# Reading the interface between a minibinder and a DUF3617 protein

The target is a DUF3617 domain-containing protein from Pseudomonadota, possibly just one domain of it. Its site combines a helical region, a methionine-rich face of strands, and loops bearing several polar groups.

Target sequence: MKHATPTALLCALVAALALPSAQAQSTLVKRKPGLWEVRQTHQSGQVSGQQMPSNKEMEAALATMTPAQRKQVEQTMRERGLGLSQKPGTMRYCLSPQMAERDPLSQPPDPSMKCDHKVDPVSGTEARFSFTCTGDQGAIKGDGRGWDLTAEGYKTSMAMQGTINGEPVSMKMEQSGRWLGSDCKGLKPLSP

Starting minibinder, 64 residues: MTPEEREKVKELLDLVEHLRSFPPFLGIIEAVKLAKARRILKYMLENDIYDEEIIEEIKKSIKS

In silico complex, binder last:
């Protein structure tokens, strides 16, 4: 392997808007590199015409995995740079120094897509964002907000829609992230 | 499809369902791949159709 390296978590994602005053008001703090925990606190919508699992359904699926099934899922996710958690909707990832240098709300929804991002800070800890992305597999656009933005944490809310591999995508997501420390505990860094 | 083939499809569908039960942290392209795989595997079970080449494509897609 064999690693196409996932960077989906960094699709949470940033961009966006003009402030009425001078740009000097709004410099968002960059995230610390290292081990992060992200929790999807809400998701809804459809991917390829199929309803996204609710948080309740994700919780039930996690609770009903056999030890063998869990090991298989953990191996699959680990090969992509993601650490499993016992908490529903929660994963860990290793943020590289290179990825940490990016604006916290300027990550594409998929590492293989090229995106035009707009990030419009409302304050030093809150911003609106939007993005329009294209790639070999299709096009996605979206918008959202980030708040409680610090070097060690974030909250985001976003919606995106478009077409990937000829399949419709329309989803809304809310996430919170927190820094756990500089040691990634064996997780390989997510690739840009 | 044979009982062995049906079990292969069921096992792969279980894996796809479990991977889909996590948010799309791997990215939107991976989420679409999982959704398509789910639809195809369910179609196979519902229609008693087995295609080894498609099964191997899905397995490769999940591991890439």
């Amino acid at each position: 392997m064999k690693h196409a390296t996932p960077t989906a978590l960094l699709c949470a994602l940033v961009a966006a808007l003009a402030l009425p005053s001078a740009q000097a008001q709004s410099t968002l703090v960059k995230r610390k590199p290292g081990l992060w925990e992200v929790r999807q606190t809400h998701q809804s919508g459809q991917v390829s015409g199929q309803q996204m699992p609710s948080n309740k359904e994700m919780e039930a699926a996690l609770a009903t995995m056999t030890p063998a099934q869990r090991k298989q899922v953990e191996q699959t996710m680990r090969e992509r740079g993601l650490g499993l958690s016992q908490k529903p909707g929660t994963m860990r990832y290793c943020l590289s120094p290179q990825m940490a240098e990016r604006d916290p709300l300027s990550q594409p929804p998929d590492p293989s897509m090229k995106c035009d991002h707009k990030v419009d800070p409302v304050s030093g800890t809150e911003a609106r964002f939007s993005f329009t992305c294209t790639g070999d597999q299709g096009a996605i656009k979206g918008d959202g907000r980030g708040w409680d933005l610090t070097a060690e944490g974030y909250k985001t809310s976003m919606a995106m829609q478009g077409t990937i591999n000829g399949e419709p995508v329309s989803m809304k997501m809310e996430q919170s992230g927190r820094w756990l420390g500089s040691d990634c505990k064996g997780l390989k860094p997510l690739s840009p | 499809m044979t009982p062995e083939e049906r079990e292969k499809v069921k096992e792969l569908l279980d894996l796809v369902e479990h991977l889909r039960s996590f948010p799309p942290f791997l990215g939107i392209i991976e989420a679409v791949k999982l959704a398509k795989a789910r639809r195809i595997l369910k179609y196979m079970l519902e229609n008693d159709i087995y295609d080894e080449e498609i099964i191997e494509e899905i397995k490769k897609s999940i591991k890439s």

All structures and binding effects here are computed, with nothing measured at the bench. Edits always refer to the binder, and each candidate is compared with the running best.

## Helix 1 and the start of helix 2

H18Y/P23H, applied to the starting design, yields a binder predicted to be equivalent. Tyrosine keeps H18's contact with target M65 and trades Q69 for A61, L62 and V73. Histidine at 23 meets target M52, where proline met Q40, M58 and G89. The exchanges may cancel out, and neither edit is kept.

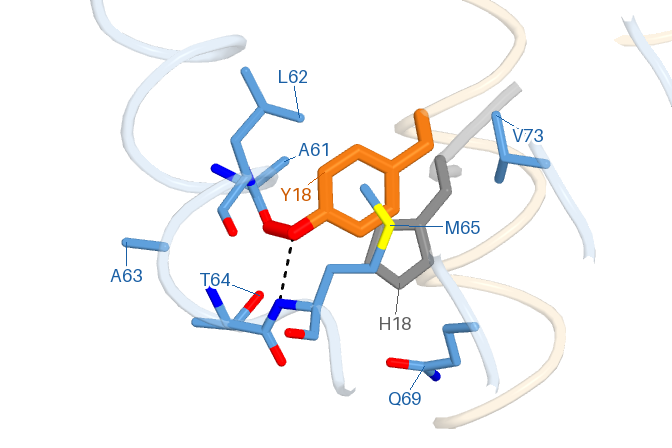
H18Y, with the old side chain gray, the new one orange, and target residues including A61, L62, M65 and V73 blue. Dashes in these pictures mark polar contacts in a single prediction; the text goes by what most predictions agree on, which may be fewer bonds.

Think of I28P/I29T as a predicted upgrade to binding. Proline gives up I28's backbone hydrogen bonds to target P109 and D110, but nestles against D110, I140, M160 and M171. Threonine keeps I29's backbone bond to target D110 and replaces greasy contacts with hydrogen bonds to D110, S112 and Q137. Proline generally suits a helix's first turn, and a hydroxyl plausibly suits these polar loops. Both edits enter the running best and share the credit.

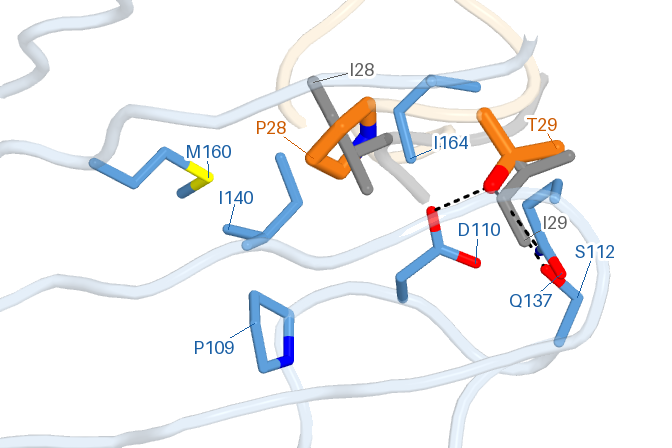
I28P/I29T among target P109, D110, S112, Q137, I140 and M160.

Predicted engagement of the target by the F22L/P24L variant stays about the same. Leucine at 22 retains target M77 and L84, loses V73 and M91, and adds L62. Leucine at 24 only grazes target Q40, whereas proline rested on Q40, Q43, M52 and M173. New contacts from binder H18 and P23 may compensate. The pair is not kept.

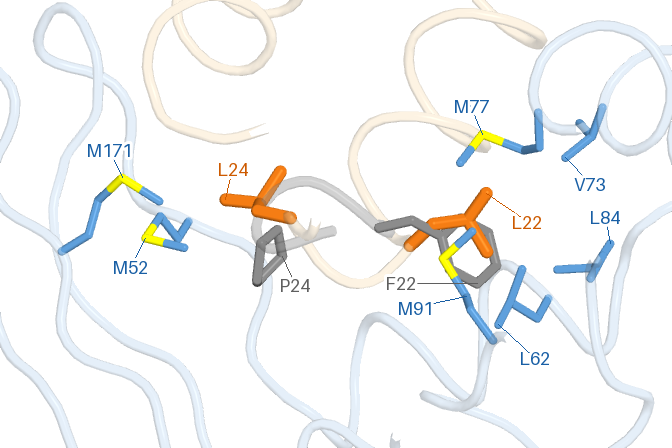
F22L/P24L near target M52, L62, M77 and L84.

For P23S/P24G, the model expects binding to rise. Position 23 makes little contact either way, and glycine merely brushes the surface that P24 lay against. The gains are nearby: binder S21 makes a backbone hydrogen bond to target Q43, binder F25 reaches target T90, and binder A31 meets target M171. Removing consecutive prolines may let the segment settle against the strands. This becomes the running best, despite losing binder R39's salt bridge to target E167.

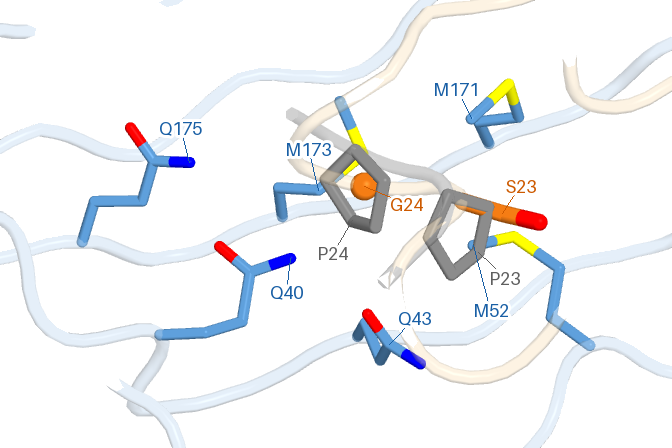
P23S/P24G facing target Q40, Q43, M52, M171, M173 and Q175.

## The polar rim and the hydrophobic center

Predicted binding after R39K/S64G: essentially unchanged. Lysine drops R39's hydrogen bonds to target S48, suggesting they are dispensable, while position 64 skims target R80 before and after. Neither edit carries forward.

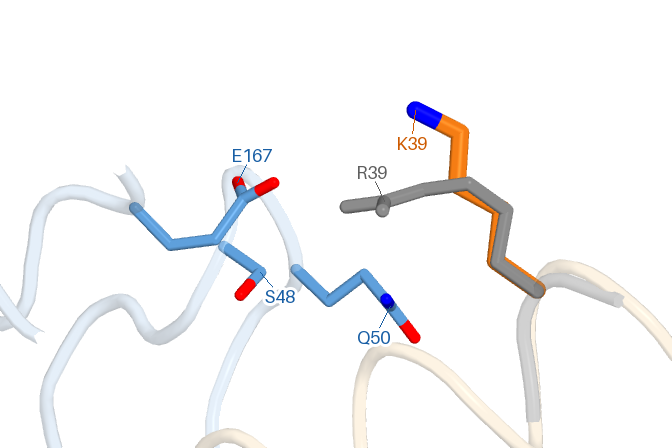
R39K beside target S48, Q50 and E167.

If F22V/G24Q goes ahead, the running best is expected to remain the better binder. Valine loses F22's reach to target V73 and L84, though it adds M58. Glutamine fits against target Q40 and M173 and hydrogen-bonds to Q43, yet binder F25, P28 and T29 all lose contacts. A smaller anchor at 22, crowding at 24, or both could be responsible.

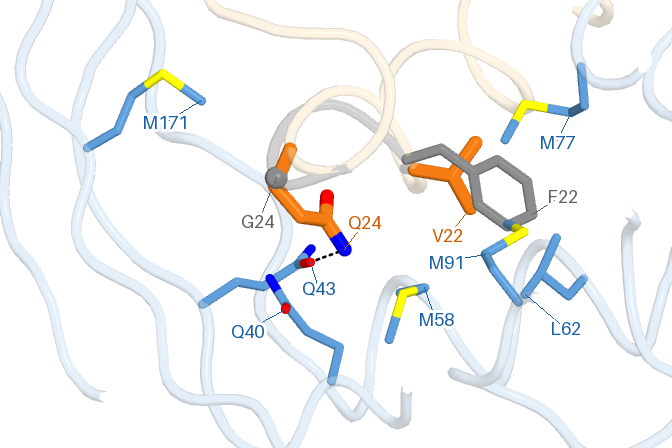
F22V/G24Q with target Q40, Q43, M58, L62, M77 and M91.

R20S/F25S yields a looser binder in the prediction. Serine at 20 loses arginine's hydrogen bond to the target Q51 backbone. Serine at 25 cannot replace the ring's packing against target V38, Q40, T90 and M91. Vacating that patch is a likely cost, although the pair does not isolate it.

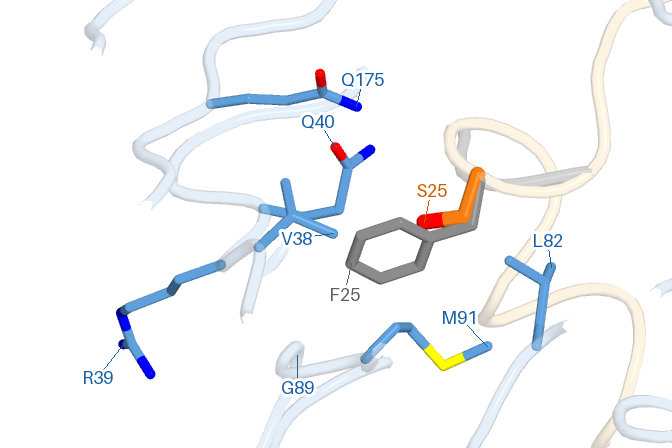
F25S surrounded by target V38, Q40, L82 and M91.

## Along the target's helices

Think of L15M/L19I as neutral for predicted binding. Methionine keeps L15's contact with target Q72 and adds Q69, while isoleucine keeps L19's contact with target T76 and loses V73. These look like minor trades among hydrophobic side chains, and the running best stands.

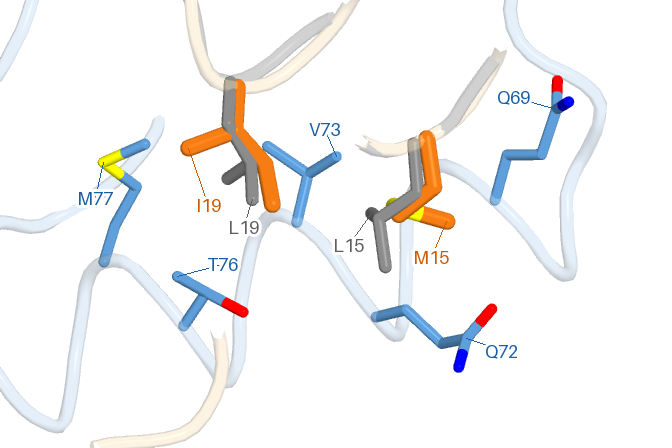
L15M/L19I along target Q69, Q72, V73 and T76.

Modelled engagement by the H18F/S61A variant holds steady. Phenylalanine exchanges histidine's hydrogen bond to target Q69 for extra packing against V73, perhaps an even trade. Position 61 hardly reaches target R80 in either form. The edits are left behind.

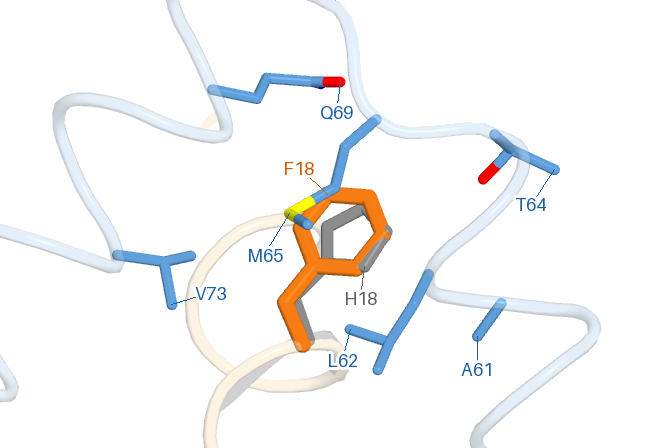
H18F near target A61, M65, Q69 and V73.

## Charged positions around helix 2

For E30Q/R39F, the model expects binding to hold. Glutamine replaces E30's salt bridge to target R80 with a hydrogen bond and packing, so a neutral polar partner may suffice. Phenylalanine forfeits R39's bonds to target S48. The running best is unchanged.

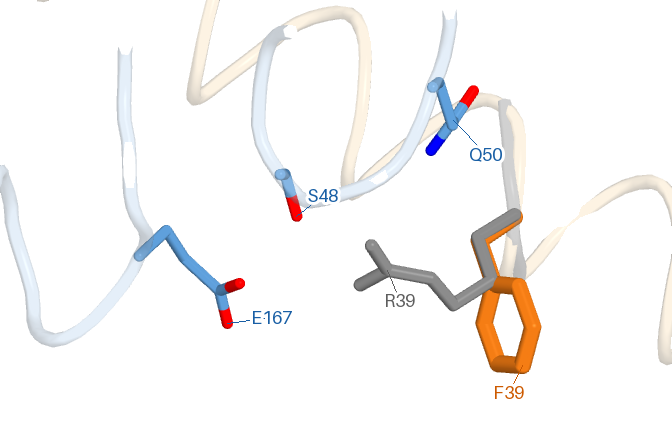
R39F beside target S48, Q50 and E167.

Computed binding after G27E/R39K: about level. Where glycine made little contact, glutamate lies against target D110 and P111, bringing two negative charges together. Lysine retains the bond to the target S48 backbone and forms a salt bridge with E167. Repulsion and attraction may offset each other, and neither edit is adopted.

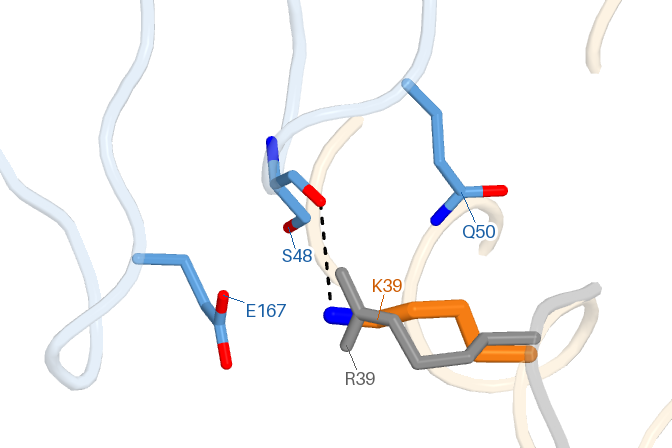
R39K with target S48, Q50 and E167.

If R39H/S61D goes ahead, the running best is predicted to be matched, so it stays. Histidine loses the bonds to target S48, again without an evident penalty. Aspartate, like the serine it replaces, only brushes target R80 and gains no salt bridge.

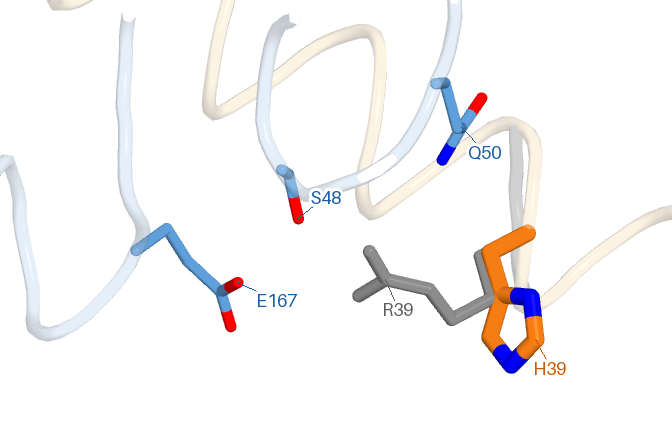
R39H near target S48, Q50 and E167.

## The helical flank and the strand face

L15F/L19R yields a binder computed to be on a par with the running best, and is not kept. Phenylalanine meets target Q72 as leucine did. Arginine swaps L19's packing against target V73 and T76 for a hydrogen bond to T76. Binder F22 loses contacts while F25, L26 and P28 gain some, possibly balancing out.

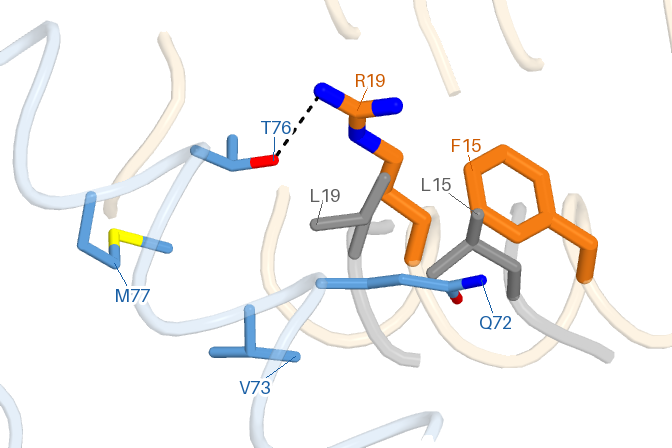
L15F/L19R along target Q72, V73, T76 and M77.

Think of R20L/A31S as a predicted downgrade. Leucine cannot make R20's hydrogen bond to the target Q51 backbone and scarcely reaches P53. Serine keeps A31's contact with target V47 but loses M171, and its hydroxyl may be unwelcome in that nonpolar spot. Binder T29 also loses its bond to target Q137. Either edit could carry the cost.

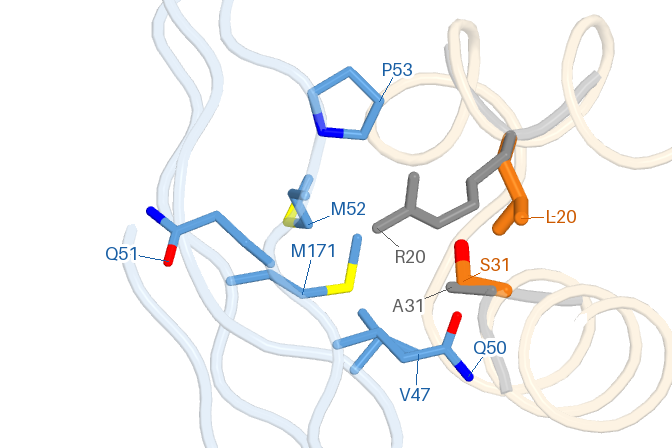
R20L/A31S among target V47, Q51, P53 and M171.

Engagement by the R38I/K63Y variant is expected to stay much the same. Isoleucine loses R38's hydrogen bond to target Q50, and tyrosine, like K63, remains at the fringe near target E79. A new bond from binder D14 to target Q69 and a salt bridge from binder R39 to target E167 may compensate. This candidate is set aside.

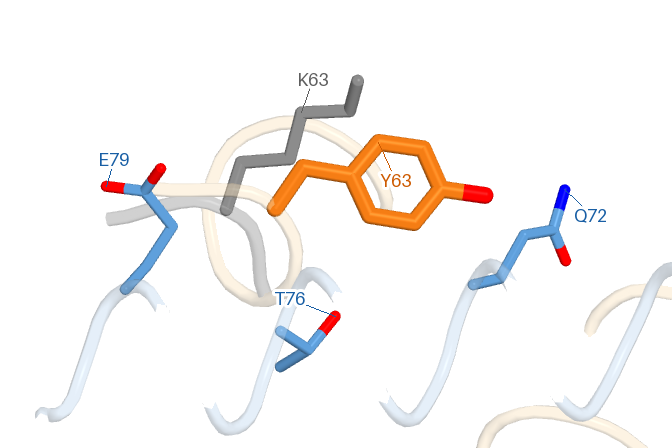
K63Y near target Q72, T76 and E79.

For R20F/R39Q, the model expects no real change, and the running best stands. Phenylalanine loses the bond to target Q51 but lies against V47 and P53. That packing, which serine and leucine lacked at 20, may stand in for the bond. Glutamine trades R39's bonds to target S48 for contact with Q50.

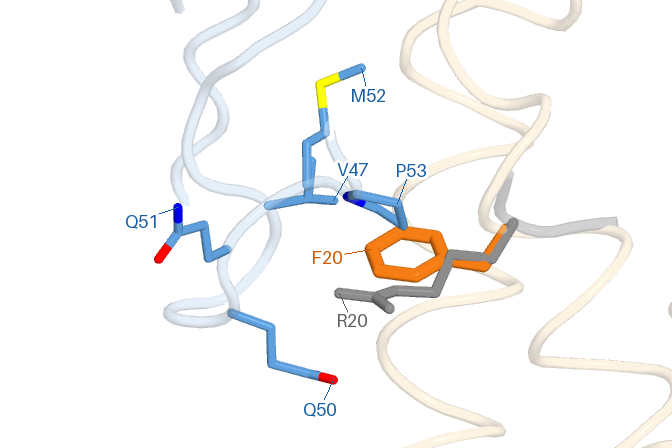
R20F beside target V47, Q51 and P53.

Predicted binding after G24K/F25W: reduced. Lysine presses against target Q40, M173 and Q175, which glycine only skimmed, while tryptophan keeps F25's partners except target T90. The bond from binder S21 to target Q43 and the contact from binder A31 to target M171 also vanish. These lost contacts all arrived with P23S/P24G, suggesting that added bulk undoes that fit.

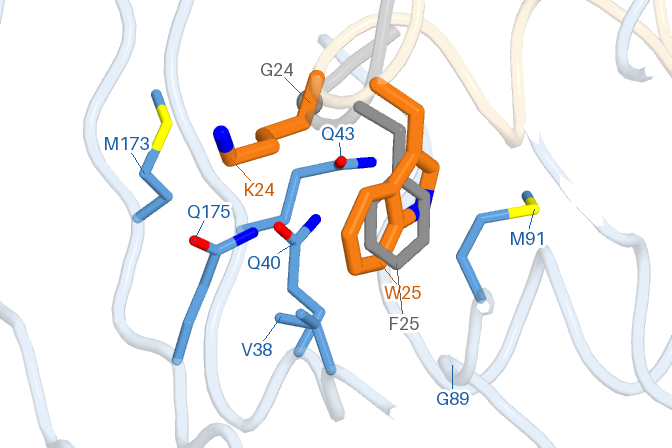
G24K/F25W facing target V38, Q40, Q43, M91, M173 and Q175.

## The interface as a whole

The overall best carries P23S/P24G/I28P/I29T. It is predicted to bind far better than the starting design, and its interface is modelled with confidence.

Final sequence: MTPEEREKVKELLDLVEHLRSFSGFLGPTEAVKLAKARRILKYMLENDIYDEEIIEEIKKSIKS

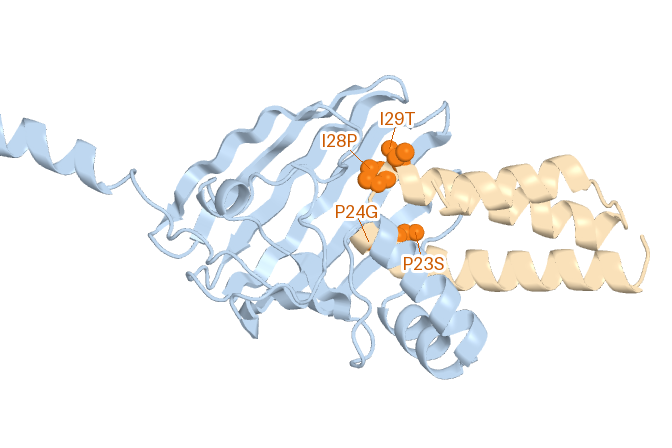
The final complex, with the target pale blue, the binder pale orange, and side chains that differ from the start as orange spheres.

The predictions favor substantial hydrophobic side chains at the binder's center: phenylalanine, or perhaps leucine, at 22 against target M77 and L84, and phenylalanine at 25 against target V38 and M91. Between them, they favor binder S23 and G24. On helix 2, they favor proline at 28 against target I140, M160 and M171, threonine at 29 bonding to target D110 and Q137, and a small nonpolar residue at 31.

The rim looks more permissive. Binder position 20 accepts arginine or phenylalanine, 30 accepts either glutamate or glutamine opposite target R80, and 15, 18, 19, 38 and especially 39 tolerate changes without predicted gain. Because the edits came in pairs, the warnings do too: the predictions disfavor bulk at 24 combined with a smaller 22 or a larger 25, and loss of R20's contacts combined with serine at 25 or 31.